Fitting a helical minibinder to a LysR family regulator

A protein surface that mixes small nonpolar side chains with serines, aromatic rings and charged groups poses a chemical problem: a binder must cover the greasy parts while compensating any polar groups it takes away from water. The target here, a LysR family transcriptional regulator from Gammaproteobacteria, offered such a surface, formed mostly by helices.

Target sequence: MLADVRVMENAAQSIGRKASNSDSRSQGIVSIATTDTLAEAFVLPALKQLHQHYPEISLRVLTGIDISDIAYHSVDLAIRGVRPDDNELVIKRLAIIEMGLYASRDYLARYGEPLRGEHFRGHELLLFPQQSVPRHWQDLCSETLENPNVVLESNSQQLLRAAARKGAGIGLLSCFLADNDDELVRIWPEQQDWVDIWLVVHPDVQRAVISALELSFSAARRP

Starting binder, 65 residues: MSQPEYYLARLKKLLEQLFAVPPNDEEEGDRLADAILEILFIMEKEGMYDAIDEFWEYRDEMMDR

Backbone model:
């Protein structure tokens, strides 16, 4: 009984998703679910050139949407740090992003710099929710997490960066964002984490949009 | 050389130039990225999908270096 109901619910959701996406494509709208940071850094730079060559295409960018809910939001593609397990979607790694630990000078003056081997004991952390990062992350920049004091969780890296700038704690932030922030100091600058960024797309999405996004990520993550 | 092979060779050279640009030279990086996209969009409109796929394989190889 319950298994049959779940199968019927999944089939109904799949049908609704396909119908909604078809309506968006007939109107020239390509909908993208991603984070605020990835949208600003990589989606917006692609927009000018894409519009110049494909003026019939509009982008609809939705931030703050959990990637597991892609069917309910009827998005055409997603750009996230977590890979879904849906086999009806095309999945490609766009980039590998360097992450580092950052805090304000004010925070470090009040709390001191964290020491290797102390597992952030006595420190405050600003992090993405655990479900928004790969499970293999059981440390931050090679420092084990053991009963960490996480004072803010957000799926907005801009909000985490703003909290770090206000001295609320140590944030794990993209180096391309935080290295250029004069109010932040990188902690353990020879240590980093790497995050895979995934493109998850319905097979029917126009290739021009995919190409523009792939190149935008390639240009910003040059070796 | 066929037209797809010509475009592919051009794309590979531009990508090599792009990856050689210092990260803080955003203007030159943007110029090269725009040039690459223009060629890719021409190739898409002409249906040169095998050559486009080969270009992305080359990009992936360069990023792994």
């Amino acid at each position: 009984m319950l298994a049959d109901v779940r199968v019927m619910e999944n089939a109904a959701q799949s049908i609704g998703r396909k119908a909604s996406n078809s309506d968006s494509r007939s109107q020239g709208i390509v909908s993208i679910a991603t984070t605020d940071t990835l949208a600003e850094a990589f989606v917006l730079p692609a927009l000018k050139q894409l519009h110049q060559h494909y003026p019939e295409i509009s982008l609809r960018v939705l931030t703050g949407i959990d990637i597991s809910d892609i069917a309910y939001h009827s998005v055409d593609l997603a750009i996230r740090g977590v890979r879904p397990d849906d086999n009806e979607l095309v999945i490609k790694r766009l980039a590998i992003i360097e992450m580092g630990l950052y805090a304000s000078r004010d925070y470090l003056a009040r709390y001191g710099e964290p020491l290797r081997g102390e597992h952030f004991r006595g420190h405050e952390l600003l992090l993405f929710p655990q479900q928004s990062v790969p499970r293999h992350w059981q440390d931050l920049c090679s420092e084990t997490l053991e009963n960490p004091n996480v004072v803010l969780e957000s799926n907005s890296q801009q909000l985490l960066r703003a909290a770090a700038r206000k001295g609320a704690g140590i944030g794990l932030l993209s180096c391309f964002l935080a290295d250029n922030d004069d109010e932040l100091v990188r902690i353990w600058p020879e240590q980093q984490d790497w995050v895979d960024i995934w493109l998850v797309v319905h097979p029917d999405v126009q290739r021009a949009v995919i190409s523009a996004l792939e190149l935008s990520f390639s240009a910003a993550r040059r070796p | 050389m066929s037209q797809p092979e010509y475009y592919l060779a051009r794309l590979k050279k531009l990508l090599e130039q792009l990856f050689a640009v210092p990260p803080n030279d955003e203007e030159e990086g943007d110029r090269l990225a725009d040039a690459i996209l223009e060629i890719l969009f021409i190739m898409e409109k002409e249906g040169m999908y095998d050559a486009i796929d080969e270009f992305w394989e080359y990009r992936d190889e360069m990023m792994d270096r």

All structures and effects on binding described here were computed predictions, and none was measured.

The binder met the target mainly through its second and third helices. Each mutant was made from, and compared with, the best design so far, called the reference.

The first edit, p.Arg59Thr, replaced a third-helix arginine that formed a salt bridge with target Glu214 and hydrogen bonds to its backbone and to Ser218, while lying near Lys92. Predicted affinity fell. The mutant could not be placed reliably, but threonine was probably too short to keep those bonds.

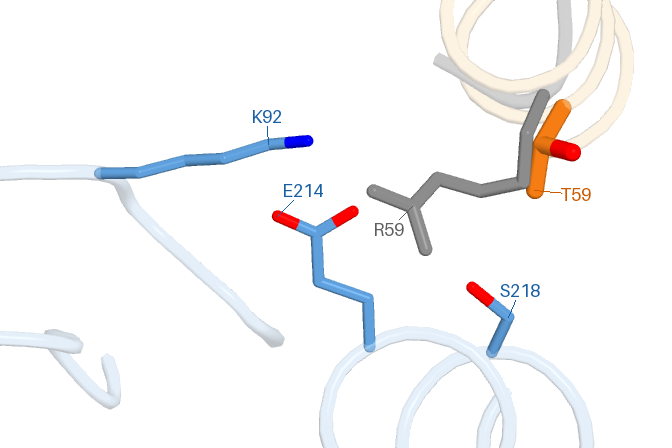
The p.Arg59Thr edit, with the old side chain gray, the new one orange, and target Lys92, Glu214 and Ser218 blue. The close-ups each come from a single predicted structure, whose polar contacts are dashed; some don't hold up in repeat predictions, and the text doesn't count them.

Next, p.Ile52Asp and p.Arg59Ile changed the same arginine along with a third-helix isoleucine that grazed target Arg207. This mutant ranked far lower. Its binding position was uncertain; losing the arginine's polar bonds may have mattered, but the two effects could not be separated.

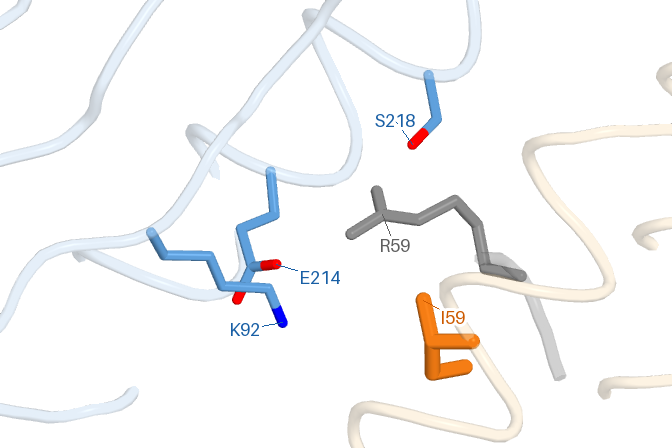
The p.Arg59Ile edit, overlaid on the reference pose, with target Lys92, Glu214 and Ser218.

The pair p.Lys45Phe and p.Trp56His replaced a second-helix lysine, which bonded to the backbone of target His53 and lay against Tyr54, and a third-helix tryptophan covering target Ser211, Glu214 and Leu215. The result was a poorer predicted binder. No dependable complex emerged, and either edit could have been responsible.

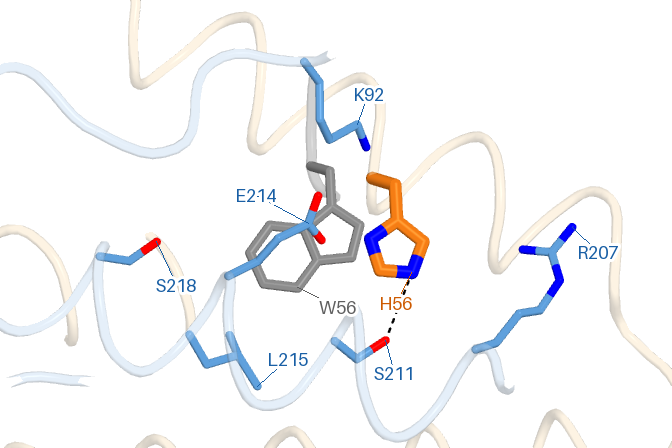
The p.Trp56His edit with target Lys92, Arg207, Ser211, Glu214, Leu215 and Ser218.

In the second helix, p.Gly29Lys added a side chain where glycine had brushed target Arg222. Predicted affinity was essentially unchanged, and the edit was not kept. Lysine only skimmed target Ala219, suggesting a peripheral position.

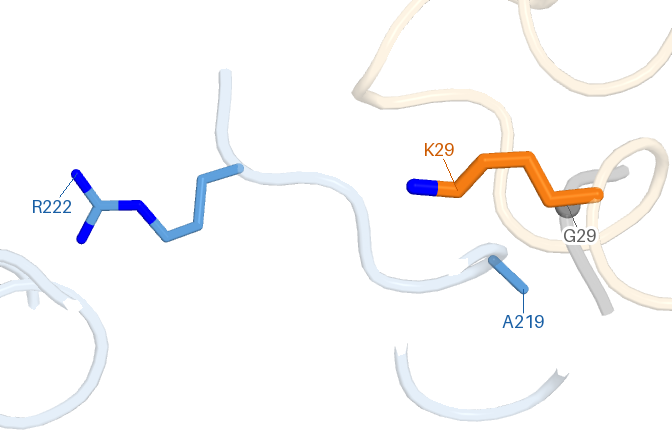
The p.Gly29Lys edit with target Ala219 and Arg222.

With p.Trp56Tyr, a phenol replaced the indole lying over target Ser211, Glu214 and Leu215. Predicted affinity decreased. There was no trustworthy placement to show why, although the hydroxyl may have lacked a partner.

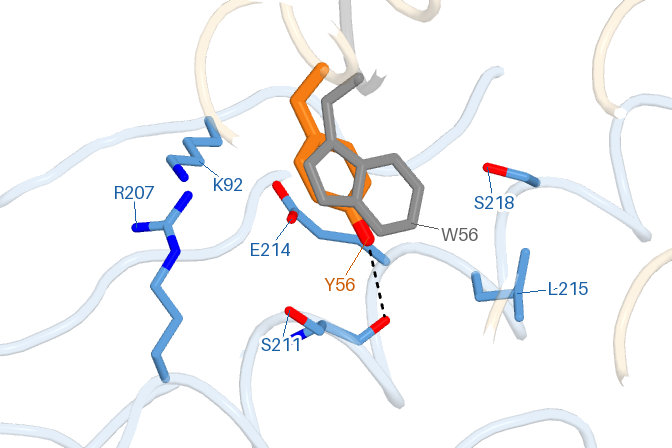
The p.Trp56Tyr edit with target Lys92, Arg207, Ser211, Glu214, Leu215 and Ser218.

The edit p.Trp56Phe put a plain phenyl ring over that same patch. Predicted affinity rose sharply, and this mutant became the reference. Phe56 rested on target Ser211 and Glu214. Binder Arg59 lost its salt bridge but gained a hydrogen bond to the backbone of target Leu94, and binder Met63 reached target Ala95. A ring smaller than tryptophan, without tyrosine's hydroxyl, perhaps let the helix settle toward the target's strand.

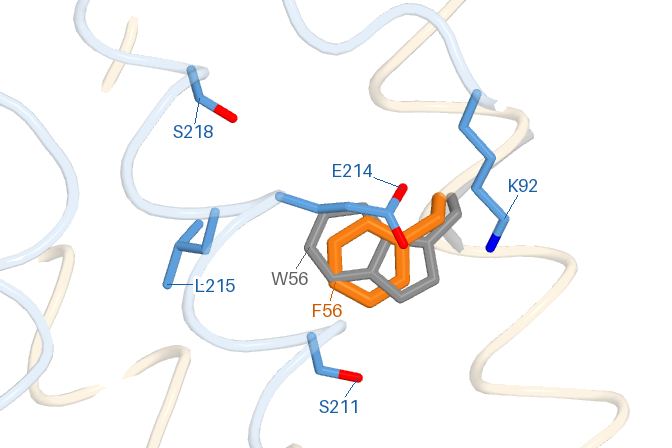
The p.Trp56Phe edit with target Lys92, Ser211, Glu214, Leu215 and Ser218.

On the second helix, p.Phe41Val shortened a side chain nestled among target Gln49, Leu50, His53, Tyr54 and Ala208. It was expected to reduce affinity greatly. Valine reached only His53 and Tyr54, presumably leaving much of the pocket empty.

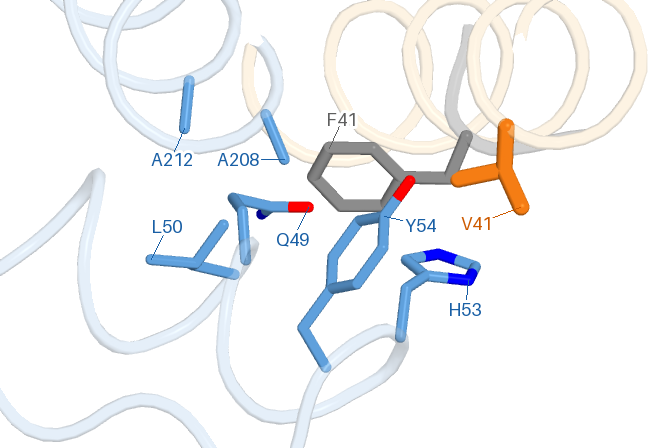
The p.Phe41Val edit with target Gln49, Leu50, His53, Tyr54, Ala208 and Ala212.

Another mutant combined p.Asn24Gly, at a loop position without lasting target contact, and p.Glu38Ala, at a second-helix glutamate hydrogen-bonded to target His53. It ranked lower. Alanine hardly reached Gln49 and His53, and the binder's contacts with target Leu94 and Ala95 disappeared. The missing hydrogen bond or a more flexible loop could have contributed.

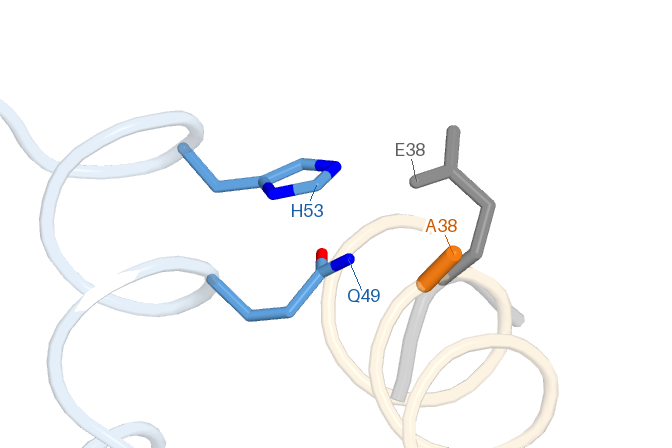
The p.Glu38Ala edit with target Gln49 and His53.

The edit p.Arg59Glu reversed the charge of the residue now bonded to target Ser218 and the backbones of Leu94 and Glu214. Predicted affinity fell steeply. Glutamate kept the Ser218 bond but lost the backbone bonds, probably because a carboxylate cannot donate hydrogen bonds to carbonyl oxygens.

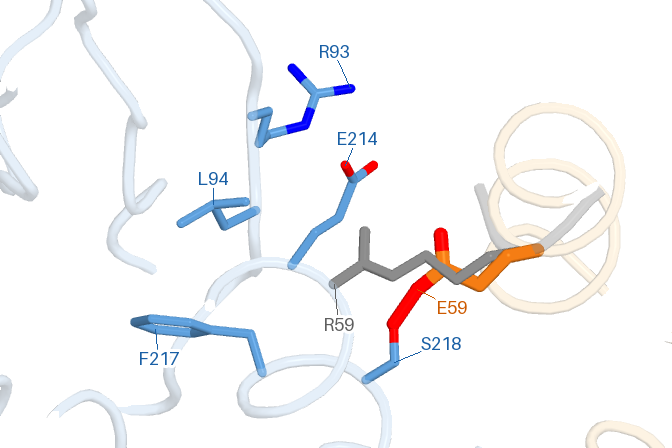
The p.Arg59Glu edit with target Arg93, Leu94, Glu214, Phe217 and Ser218.

With p.Leu37Phe, a ring replaced the second-helix leucine lying against target Gln49, Ala212 and Leu215. The mutant ranked about level, so leucine stayed. The ring added contacts with target His53 and Tyr54, but binder Phe41 lost those with Gln49 and Ala208. The neighbouring rings may have competed for space.

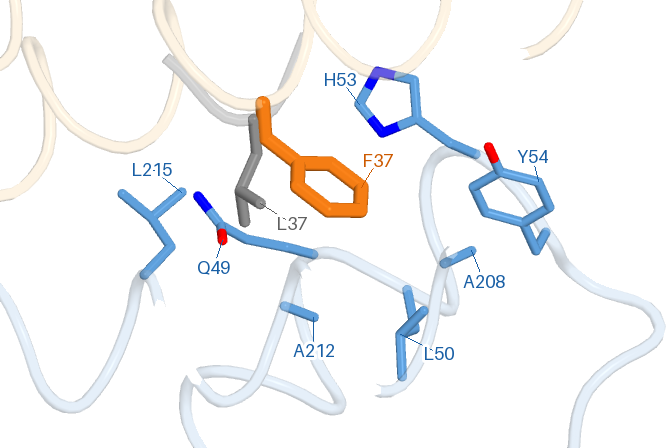
The p.Leu37Phe edit with target Gln49, Leu50, His53, Tyr54, Ala208, Ala212 and Leu215.

The edit p.Arg59Tyr exchanged the arginine linking target Leu94, Glu214 and Ser218 for an aromatic residue. This gave a much poorer predicted binder. Its placement was unresolved, but a rigid ring with a single hydroxyl seemed unlikely to reproduce arginine's spread of hydrogen bonds.

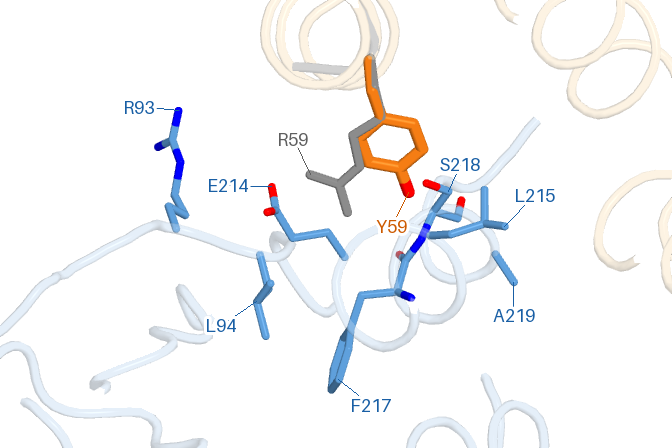
The p.Arg59Tyr edit, overlaid on the reference pose, with target Arg93, Leu94, Glu214, Leu215, Phe217, Ser218 and Ala219.

Further along the third helix, p.Met62Phe changed a residue with no persistent target contact. Predicted affinity decreased. Phenylalanine also stayed clear of the target, so direct contacts offered no explanation. Binder Arg59 did lose its bond to target Leu94, suggesting an indirect effect.

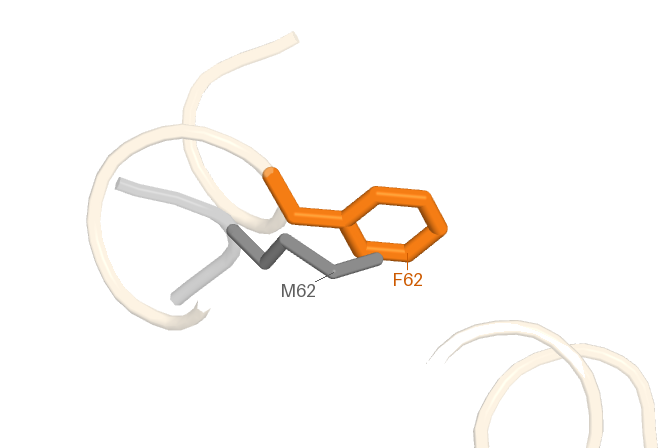
The p.Met62Phe edit, with no target residue near enough to draw.

The edits p.Ala33Val and p.Ile36Met altered second-helix residues facing target Leu215, which alanine touched lightly and isoleucine more fully. Predicted affinity increased, and both edits entered the reference. Val33 pressed against target Leu215 and Ser216, Met36 stayed on Leu215, and binder Asp34 gained a salt bridge with target Lys48. Fuller nonpolar coverage was a plausible cause, though neither edit was tested alone.

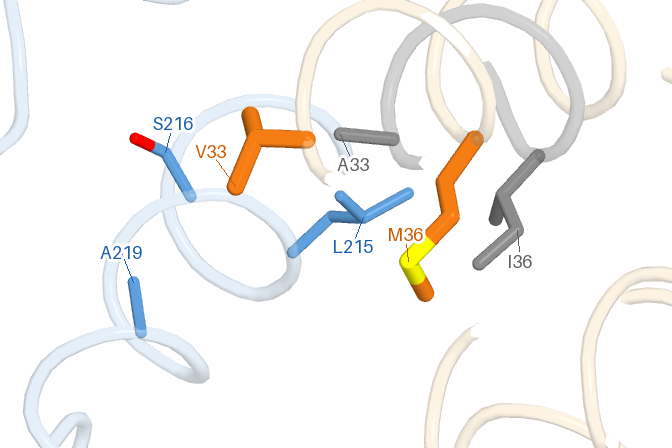
The p.Ala33Val and p.Ile36Met edits with target Leu215, Ser216 and Ala219.

In this background p.Leu37Phe was tried again, with the leucine now touching target Ala46, Gln49, Ala212 and Leu215. The mutant ranked higher and became the reference. Phe37 lay against Gln49, Ala212, Leu215 and Ser216, rather than extending to His53 and Tyr54. The edits at binder positions 33 and 36 had apparently allowed the ring to sit without crowding Phe41, a reminder that an edit's value depends on its neighbours.

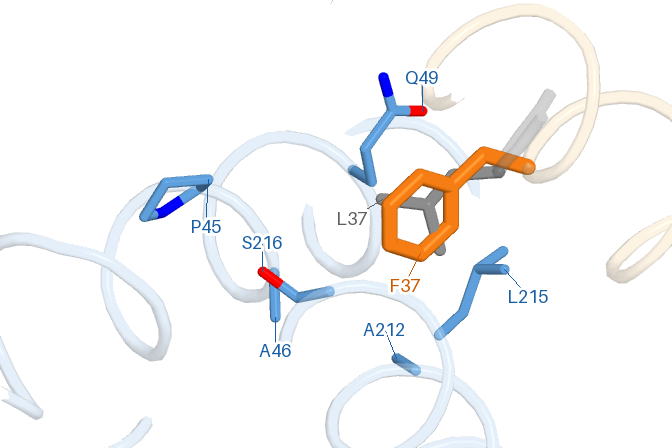
The p.Leu37Phe edit with target Pro45, Ala46, Gln49, Ala212, Leu215 and Ser216.

Then p.Phe37Tyr and p.Phe56Asn added a hydroxyl to that ring and put an amide in place of the ring covering target Ser211, Glu214 and Leu215. Predicted affinity fell a long way. Tyr37 hydrogen-bonded to the backbones of target Ala212 and Ser216, while Asn56 bonded to Glu214 but no longer touched Ser211 or Leu215. The new bonds probably failed to repay the lost packing and the cost of burying polar groups, although each edit's share was unknown.

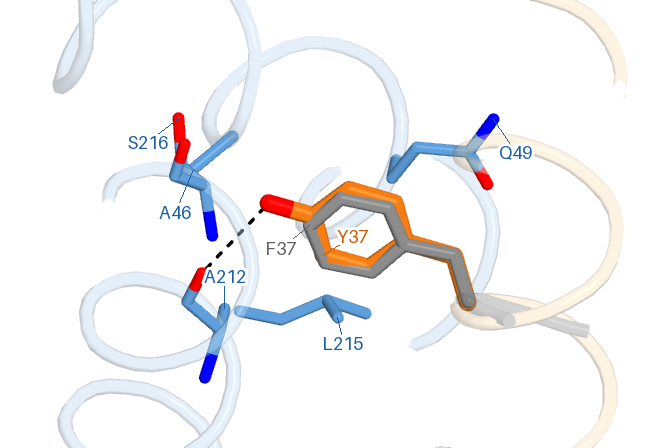
The p.Phe37Tyr edit with target Ala46, Gln49, Ala212, Leu215 and Ser216.

In the third helix, p.Asp60His removed a negative charge close to target Glu214. Predicted affinity held roughly steady, and aspartate was retained. Histidine made only glancing contact with target Arg93, and the result suggested that the neighbouring like charges had cost little.

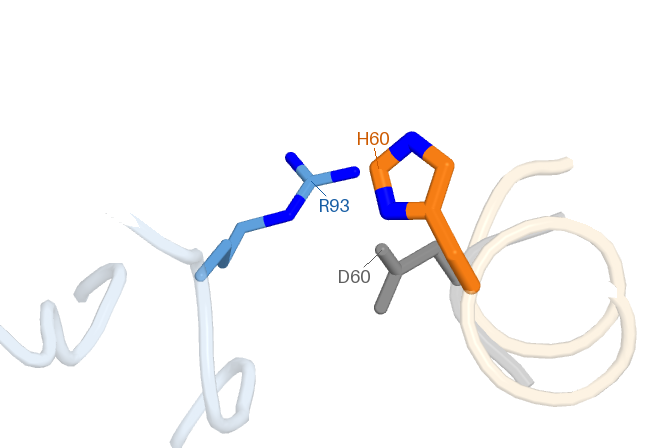
The p.Asp60His edit with target Arg93.

The best design overall carried p.Ala33Val, p.Ile36Met, p.Leu37Phe and p.Trp56Phe. It ranked far higher than the start, and its interface was predicted with confidence.

Final binder: MSQPEYYLARLKKLLEQLFAVPPNDEEEGDRLVDAMFEILFIMEKEGMYDAIDEFFEYRDEMMDR

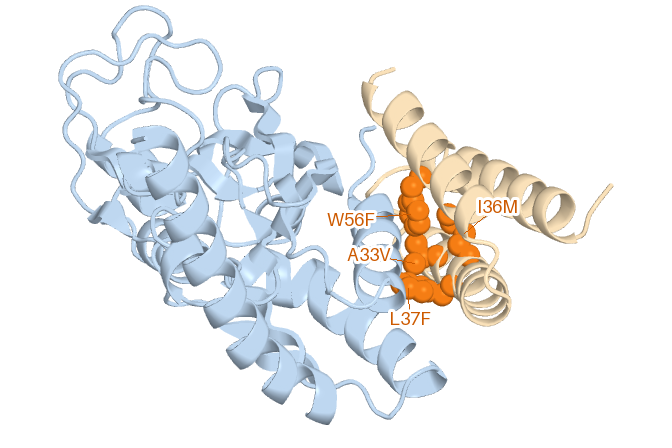
The whole final complex, with the target pale blue, the binder pale orange and the side chains that differ from the start as orange spheres.

Against this target, the predictions favored nonpolar coverage of the helix around Leu215. On the binder, that meant phenylalanine at 56, which outranked tryptophan and tyrosine, and phenylalanine at 37 when accompanied by Val33 and Met36. They also favored a large ring at binder position 41, beside target Leu50, His53 and Tyr54, and arginine at 59, a long hydrogen-bond donor able to reach the backbone of both strand and helix. Binder Glu44, Lys45 and Asp53 supplied further polar contacts, to target Ser211, His53 and Arg207 respectively, but were never tested singly. The predictions argued against shrinking Phe41, replacing Arg59, or making positions 37 and 56 polar together, even where new hydrogen bonds formed.